# A helical minibinder against a WG repeat-containing protein

## The starting complex

The starting design was a 75-residue, three-helix minibinder that laid its second and third helices against a WG repeat-containing protein from a Chitinophagaceae bacterium.

Target: MKKLYLLLILSGVILAGCSKRVYYEDDIDPDYWMRTHEKGIVAYVDYFSGNYIVDTNNGYAVIEAWGSITPREYDREYGNFSNPGVQTIYNREGGYFTEGRVIDSWLTWSEAMYLLEDISE

Starting design: QESREDSRRALRLYEELKEALEQGDPGYRELEEEFEEIIRKNAGDPEFKAKFKSKYRELRREAREAEEELERERQ

Backbone model:
């Protein structure tokens, strides 16, 4: 009992330390994700804030960084870019899942750039 | 130290990029890549951010305008 209890405490501490960065590939099938989610091509990145713009078939979307890896321009990303809020995003070039907050979508370039600059301090 | 070297290199690249963009020299693309790598490396440093955030934003606008102009001239 005491030894098992100590093992469970140590395991819990280790698991709690692995938070909110990137998802491992084996948790979600990337091919299925890409077939079922909107494609965006990263059009502009502000590397100081980590905020960026993706170019989608419906227009530009502005993504606020959510404590995760900043993409590079021209990366292909897949996610629910049409809905505001924190969304799971797959970056194909990096082979990782991450989170980004969709601030607004279906924008023109000028609207997206204005919004990006406004939120990127 | 390395942070000060990166700041000096970034400033030189900024000045070279401004000149290349003014002259319409397509060599700015290679300079822009090098500048971007230094920005990415140092973006988390508050002193570097204070010196280069506005310069980087300005250059990105000018480079985009230059690319748009070159594309129009090809058509």
């Amino acid at each position: 009992m005491k030894k098992l209890y100590l093992l469970l405490i140590l395991s819990g501490v280790i698991l709690a330390g692995c938070s909110k960065r990137v998802y491992y590939e084996d948790d979600i099938d990337p091919d299925y994700w890409m077939r079922t989610h909107e494609k965006g091509i990263v059009a502009y990145v502000d590397y100081f804030s980590g905020n960026y713009i993706v170019d989608t078939n419906n227009g530009y979307a502005v993504i606020e960084a959510w404590g995760s890896i900043t993409p590079r321009e021209y990366d292909r990303e897949y996610g629910n870019f049409s809905n505001p809020g924190v969304q799971t995003i797959y970056n194909r070039e990096g082979g990782y899942f991450t989170e980004g907050r969709v601030i607004d979508s279906w924008l023109t370039w000028s609207e997206a750039m204005y919004l990006l600059e406004d939120i990127s301090e | 130290q390395e942070s000060r070297e990166d700041s000096r290199r970034a400033l030189r690249l900024y000045e070279e990029l401004k000149e290349a963009l003014e002259q319409g020299d397509p060599g700015y693309r290679e300079l822009e890549e090098e500048f971007e790598e230094i920005i990415r490396k140092n973006a988390g440093d508050p002193e570097f951010k204070a010196k280069f955030k506005s310069k980087y934003r300005e250059l990105r606008r000018e480079a985009r305008e230059a690319e748009e102009e070159l594309e129009r001239e090809r058509q």

All structures were computed, and each effect on binding was judged from a modelled interface rather than measured.

The binder's Glu36, Ile39, Arg40, Ala43, Phe48, Lys49, Lys53 and Tyr56 surrounded a target loop bearing Tyr47 and Phe48. Further along helix 3, the binder's Arg60 lay on the target's Tyr44, and its Arg64 on the target's Trp109. Each step altered the baseline, the best design up to that point. Below, residues belong to the binder unless assigned to the target.

## The contact faces of helices 2 and 3

The first step put valine in place of Phe52, leucine in place of Lys53, tyrosine in place of Arg60 and leucine in place of Arg64. Predicted binding was far weaker, with no reliable pose. Lys53 and Arg60 had hydrogen-bonded to the target backbone, and Arg60 had formed a salt bridge with the target's Glu73. Losing these polar anchors together may have been too costly.

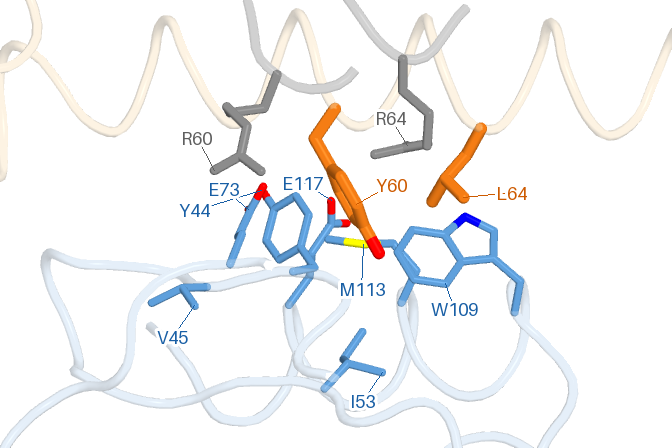
Tyrosine at 60 and leucine at 64, overlaid on the baseline pose near the target's Tyr44, Glu73 and Trp109, with old side chains gray, new ones orange and target residues blue. These views use one predicted model apiece and draw its polar contacts as dashes; the text follows the consensus of the predictions, so the two can differ.

Aspartate in place of Glu37, alanine in place of Lys53 and glutamine in place of Arg57 were expected to weaken binding greatly. No dependable pose emerged. Alanine could not reproduce the hydrogen bonds from Lys53 to the backbone of the target's Ser120 and Glu121, and glutamine removed a positive charge near the target's Asp46 and Glu117.

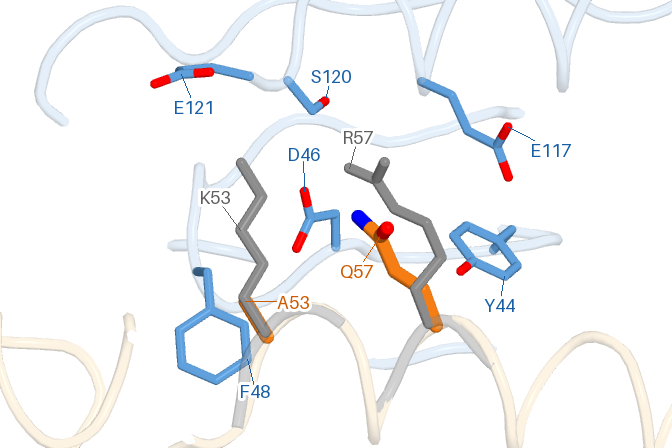
Alanine at 53 and glutamine at 57, overlaid on the baseline pose near the target's Asp46, Phe48 and Glu121.

Aspartates in place of Glu36 and Glu37, threonine in place of Ile39 and tyrosine in place of Phe48 amounted to a predicted downgrade. The pose was uncertain. Ile39 and Phe48 had both rested on the target's Phe48, and hydroxyl groups plausibly suited that nonpolar ring less well.

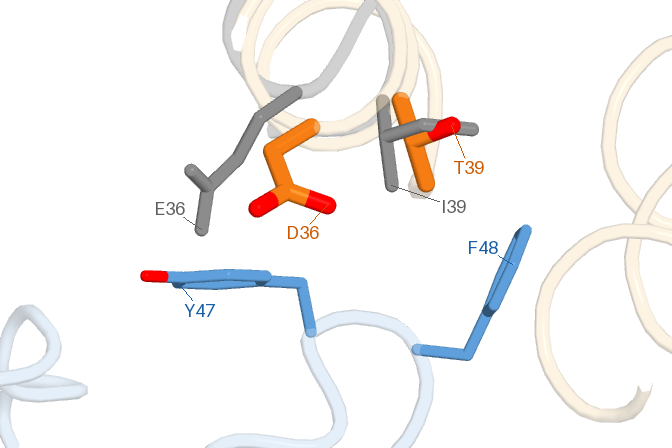
Aspartate at 36 and threonine at 39 with the target's Tyr47 and Phe48.

With glutamates in place of Arg57 and Arg60 and lysine in place of Arg61, the design was predicted to bind far worse. It could not be placed with confidence. The charge reversals probably set acid against acid, since the arginines had faced the target's Asp46, Glu73 and Glu117.

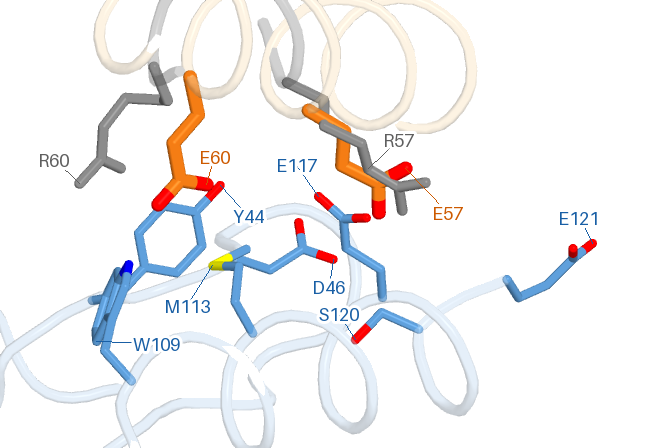
Glutamates at 57 and 60, overlaid on the baseline pose near the target's Tyr44, Asp46 and Glu117.

Leucine in place of Ala43, asparagine in place of Arg57, leucine in place of Arg60 and tyrosine in place of Arg64 were expected to weaken binding sharply. Again the pose was unresolved. Helix 3 gave up positive charge beside an acidic surface, while the loop position touching the target's Phe48 gained bulk; either could have contributed.

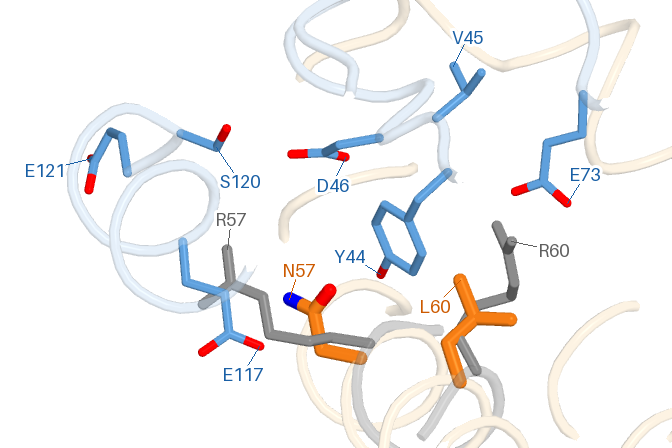
Asparagine at 57 and leucine at 60, overlaid on the baseline pose near the target's Tyr44, Asp46 and Glu73.

## Around the target's Tyr44, Tyr47 and Glu73

Glutamate in place of Gln23, valine in place of Ile39, methionine in place of Arg60 and isoleucine in place of Glu68 proved a predicted upgrade, and became the baseline. Met60 stayed on the target's Tyr44 but gave up arginine's salt bridge and hydrogen bond. Val39 touched the target's Tyr47 as well as its Phe48, Ile68 reached the target's Trp109, and Glu23 made no lasting contact. Wider nonpolar coverage of the aromatic rings may have outweighed the polar losses, though no single replacement could be credited.

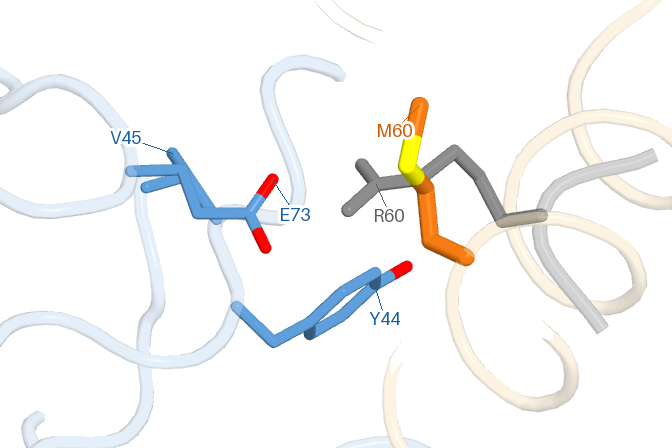
Methionine in place of Arg60 with the target's Tyr44, Val45 and Glu73.

A variant with alanine in place of Glu36, isoleucine in place of Met60 and lysine in place of Glu65 was predicted to bind far worse. It lacked a trustworthy pose. Alanine offered little to cover the target's Tyr47, and branched isoleucine may have fitted the target's Tyr44 less readily than flexible methionine.

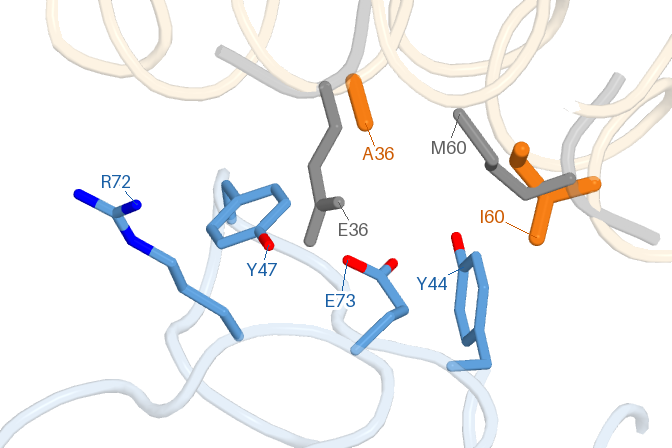
Alanine at 36 and isoleucine at 60 with the target's Tyr44, Tyr47 and Glu73.

Isoleucine in place of Glu36, made alone, was expected to improve binding and was carried forward. Glutamate had hydrogen-bonded to the target's Tyr47 and the backbone of its Glu73, but had also brought like charges together. Isoleucine packed against both residues, and Tyr56 gained a hydrogen bond to the target's Glu73. Packing without repulsion appeared to be worth more than the lost hydrogen bonds.

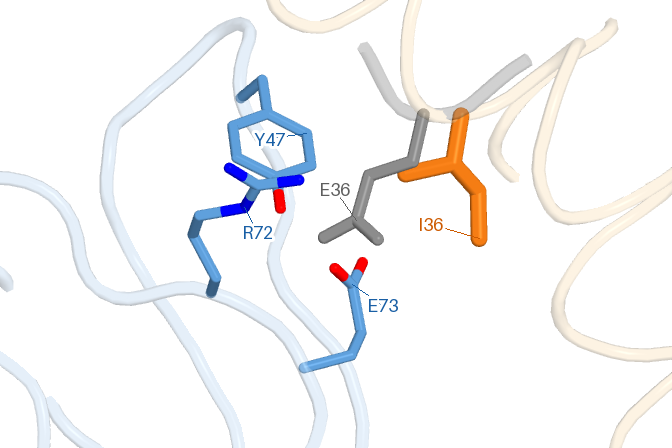
Isoleucine in place of Glu36 with the target's Tyr47, Arg72 and Glu73.

## The periphery and the middle of helix 3

Leucine in place of Ser3, alanine in place of Glu33 and leucine in place of Glu62 made for a predicted downgrade. None of these positions held a steady target contact before or after. Arg61 left the target's Met113 and Lys53 shifted its contacts, but the cause of the decline was unclear.

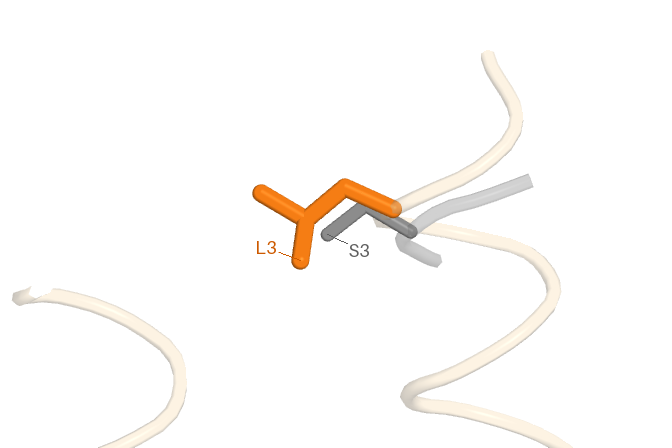
Leucine in place of Ser3, with no target residue close enough to be drawn.

With methionine in place of Ala43, glutamine in place of Tyr56 and tyrosine in place of Arg57, modelled binding was far worse. No convincing pose remained. Tyr56 had spanned the target's Tyr44, Tyr47 and Phe48, which glutamine was unlikely to match. Arg57 had by then formed a salt bridge with the target's Asp46, impossible for uncharged tyrosine.

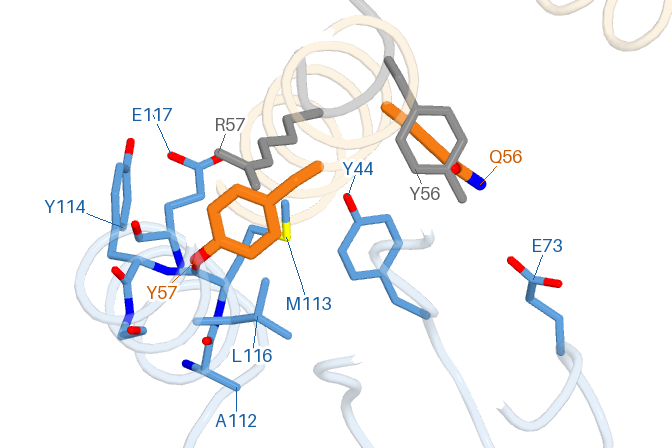
Glutamine at 56 and tyrosine at 57, overlaid on the baseline pose near the target's Tyr44, Glu73 and Glu117.

Serine in place of Arg40, aspartate in place of Lys49 and methionine in place of Arg57 were expected to weaken binding greatly. Ser40 kept contact with the target's Tyr47 but not its Arg72. Met57 lay against the target's Met113 and Glu117 without the bridge to its Asp46, and positions 49 and 53 lost their hydrogen bonds to the target's Glu121. Nonpolar contact seemed a poor substitute for positive charge along this acidic edge.

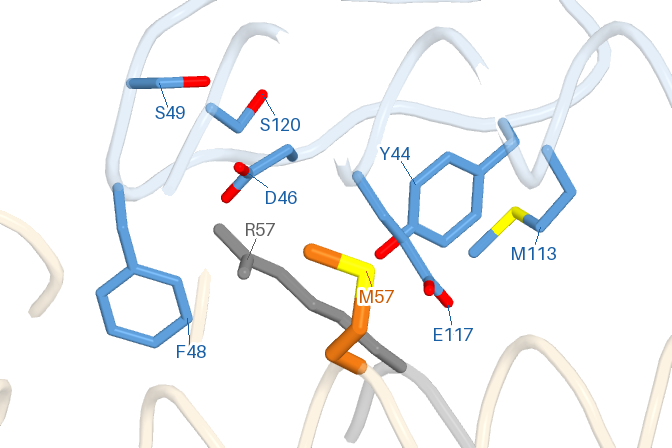
Methionine in place of Arg57 with the target's Asp46, Met113 and Glu117.

## The target's Arg72, Phe48 and Trp109

Glutamate in place of Arg40, tyrosine in place of Phe52 and arginine in place of Ile68 were a large predicted downgrade. Glu40 turned a like-charge pairing with the target's Arg72 into a salt bridge, Tyr52 still only grazed the target's Phe48, and Arg68 remained on its Trp109. However, Ile36 lost the target's Glu73 and Lys53 lost its Glu121. The new salt bridge did not ensure a better interface, and the contacts only partly explained the fall.

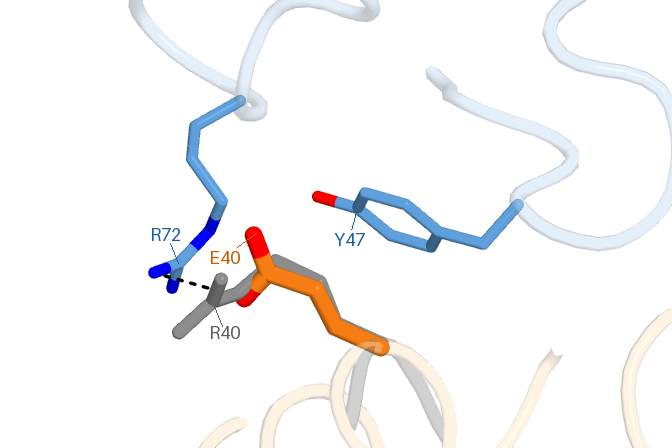
Glutamate in place of Arg40 with the target's Tyr47 and Arg72.

The variant with leucine in place of Ala20, asparagine in place of Lys49 and alanine in place of Glu65 was predicted to bind better, and became the baseline. Asn49 stayed on the target's Phe48 without lysine's hydrogen bond to the backbone of its Glu121, while Arg57 moved from the target's Glu117 to its Ser120. Leu20 lay off the interface and Ala65 only brushed the target's Trp109. The contacts gave no clear reason for the gain, although both residues favor helices and might have steadied the fold.

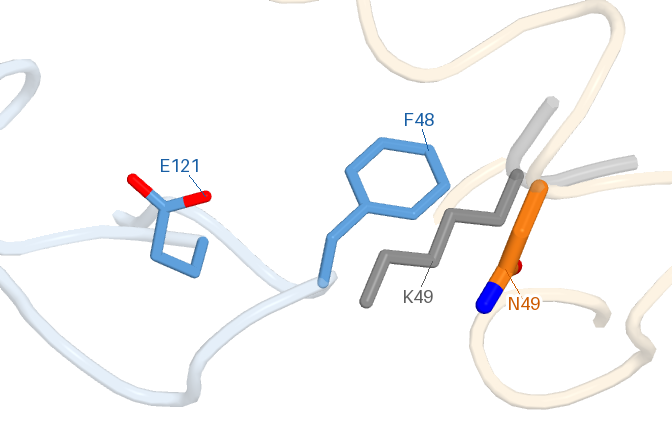
Asparagine in place of Lys49 with the target's Phe48 and Glu121.

Glutamate in place of Arg4, lysine in place of Asn49 and glutamate in place of Ile68 were expected to weaken binding. Position 4 stayed off the interface, and the restored residues still touched the target's Phe48 and Trp109, but Arg57 lost the target's Ser120. Glutamate may have been a poorer partner than isoleucine for the tryptophan ring.

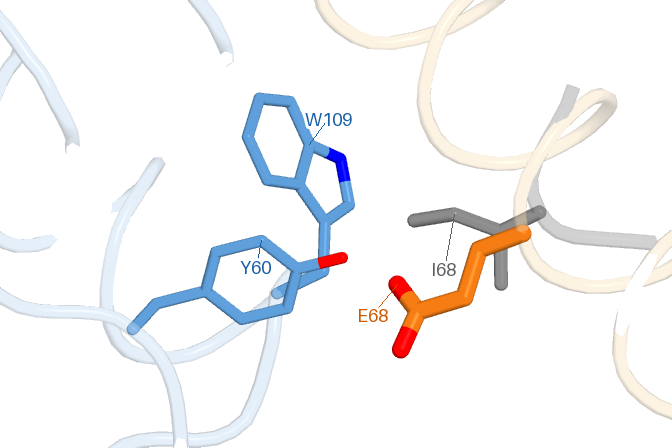
Glutamate in place of Ile68 with the target's Tyr60 and Trp109.

Glutamate in place of Arg40, valine in place of Ala43, leucine in place of Phe48 and lysine in place of Arg64 together were a severe predicted downgrade. The pose became unreliable. Leucine removed the ring-to-ring contact with the target's Phe48, and lysine may not have reproduced the hydrogen bond from Arg64 to the backbone of the target's Ala43.

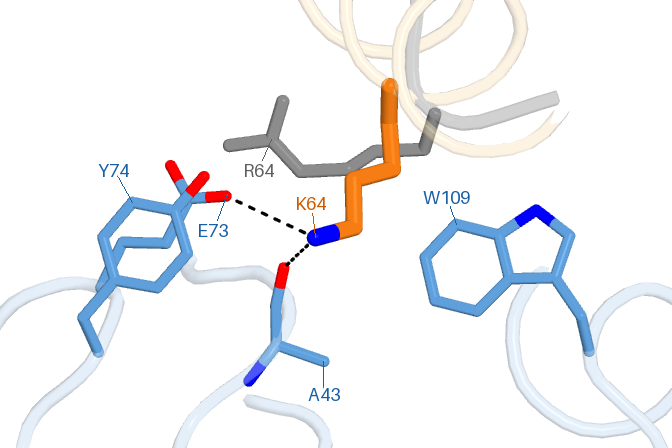
Lysine in place of Arg64 with the target's Ala43, Tyr74 and Trp109.

## The target's Asp46 and Tyr44

With leucines in place of Phe48 and Phe52 and isoleucines in place of Arg57 and Ala65, the design was predicted to bind far worse. No settled pose was found. The variant gave up both the aromatic rings near the target's Phe48 and the charge paired with its Asp46, so their effects could not be separated.

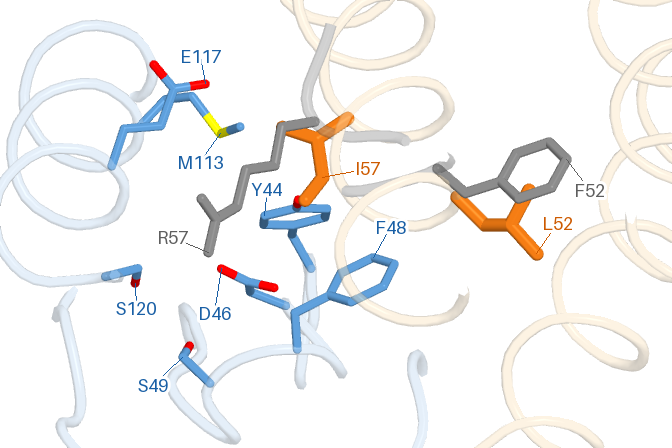
Isoleucine at 57 and leucine at 52, overlaid on the baseline pose near the target's Asp46, Phe48 and Ser120.

Aspartate in place of Glu37, leucine in place of Ala43 and alanine in place of Arg57 were expected to weaken binding markedly. Asp37 gained a salt bridge with the target's Arg72, but Ala57 lost the one with its Asp46. The binder shifted, parting Val39 from the target's Tyr47 and the two Phe48 rings from each other. Leu43 still touched the target loop, and its bulk may have displaced these neighbors.

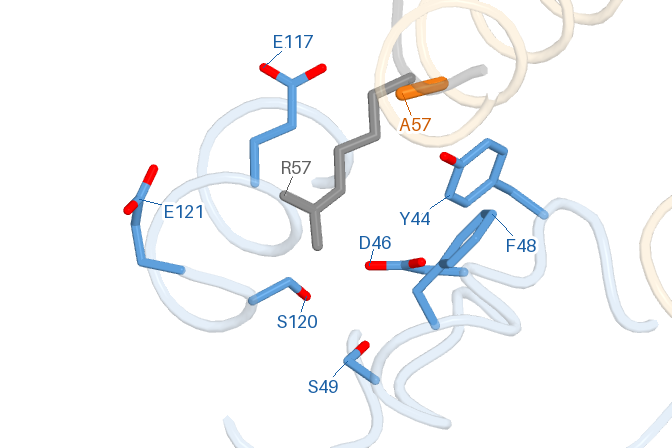
Alanine in place of Arg57 with the target's Tyr44, Asp46 and Ser120.

Alanine in place of Ile36, phenylalanine in place of Met60 and leucine in place of Ile68 constituted a large predicted downgrade. Ala36 scarcely reached the target's Tyr47, and Leu68 left its Trp109. Phe60 remained on the target's Tyr44, but Arg64 lost its backbone hydrogen bond. Side-chain size and shape seemed to matter beyond hydrophobicity alone.

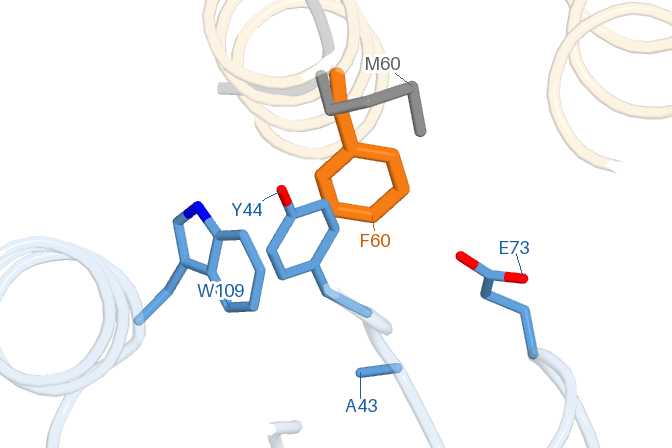
Phenylalanine in place of Met60 with the target's Ala43, Tyr44 and Trp109.

## The interface as a whole

The best design carried Leu20, Glu23, Ile36, Val39, Asn49, Met60, Ala65 and Ile68. It was predicted to bind far better than the starting design, with a confidently modelled interface.

Final design: QESREDSRRALRLYEELKELLEEGDPGYRELEEEFIEIVRKNAGDPEFNAKFKSKYRELMREARAAEIELERERQ

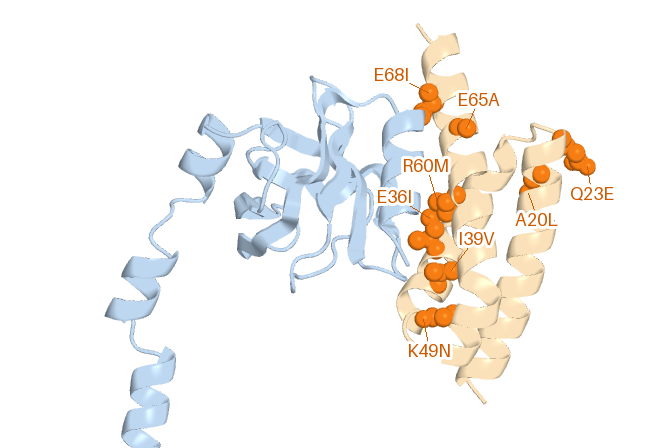
The final complex, with the target pale blue, the binder pale orange and side chains that differ from the start as orange spheres.

The predictions favored close packing around the target's Tyr47 and Phe48, supplied by isoleucine at 36, valine at 39, a small residue at 43 and aromatic rings at 48 and 56, with Arg40, Asn49 and Lys53 alongside. They favored flexible methionine at 60 on the target's Tyr44, and Arg64 and Ile68 on its Trp109. The target's acidic edge was best met by arginines, with Arg57 paired to its Asp46 and Arg61 to its Glu117.

The predictions disfavored acidic or very small residues at 36, bulk at 43, loss of the aromatic rings and added negative charge facing the acidic edge. Every variant that replaced Arg57 fared far worse, though each also carried other replacements. Only isoleucine at 36 was tested alone, so the remaining preferences were inferred from combinations.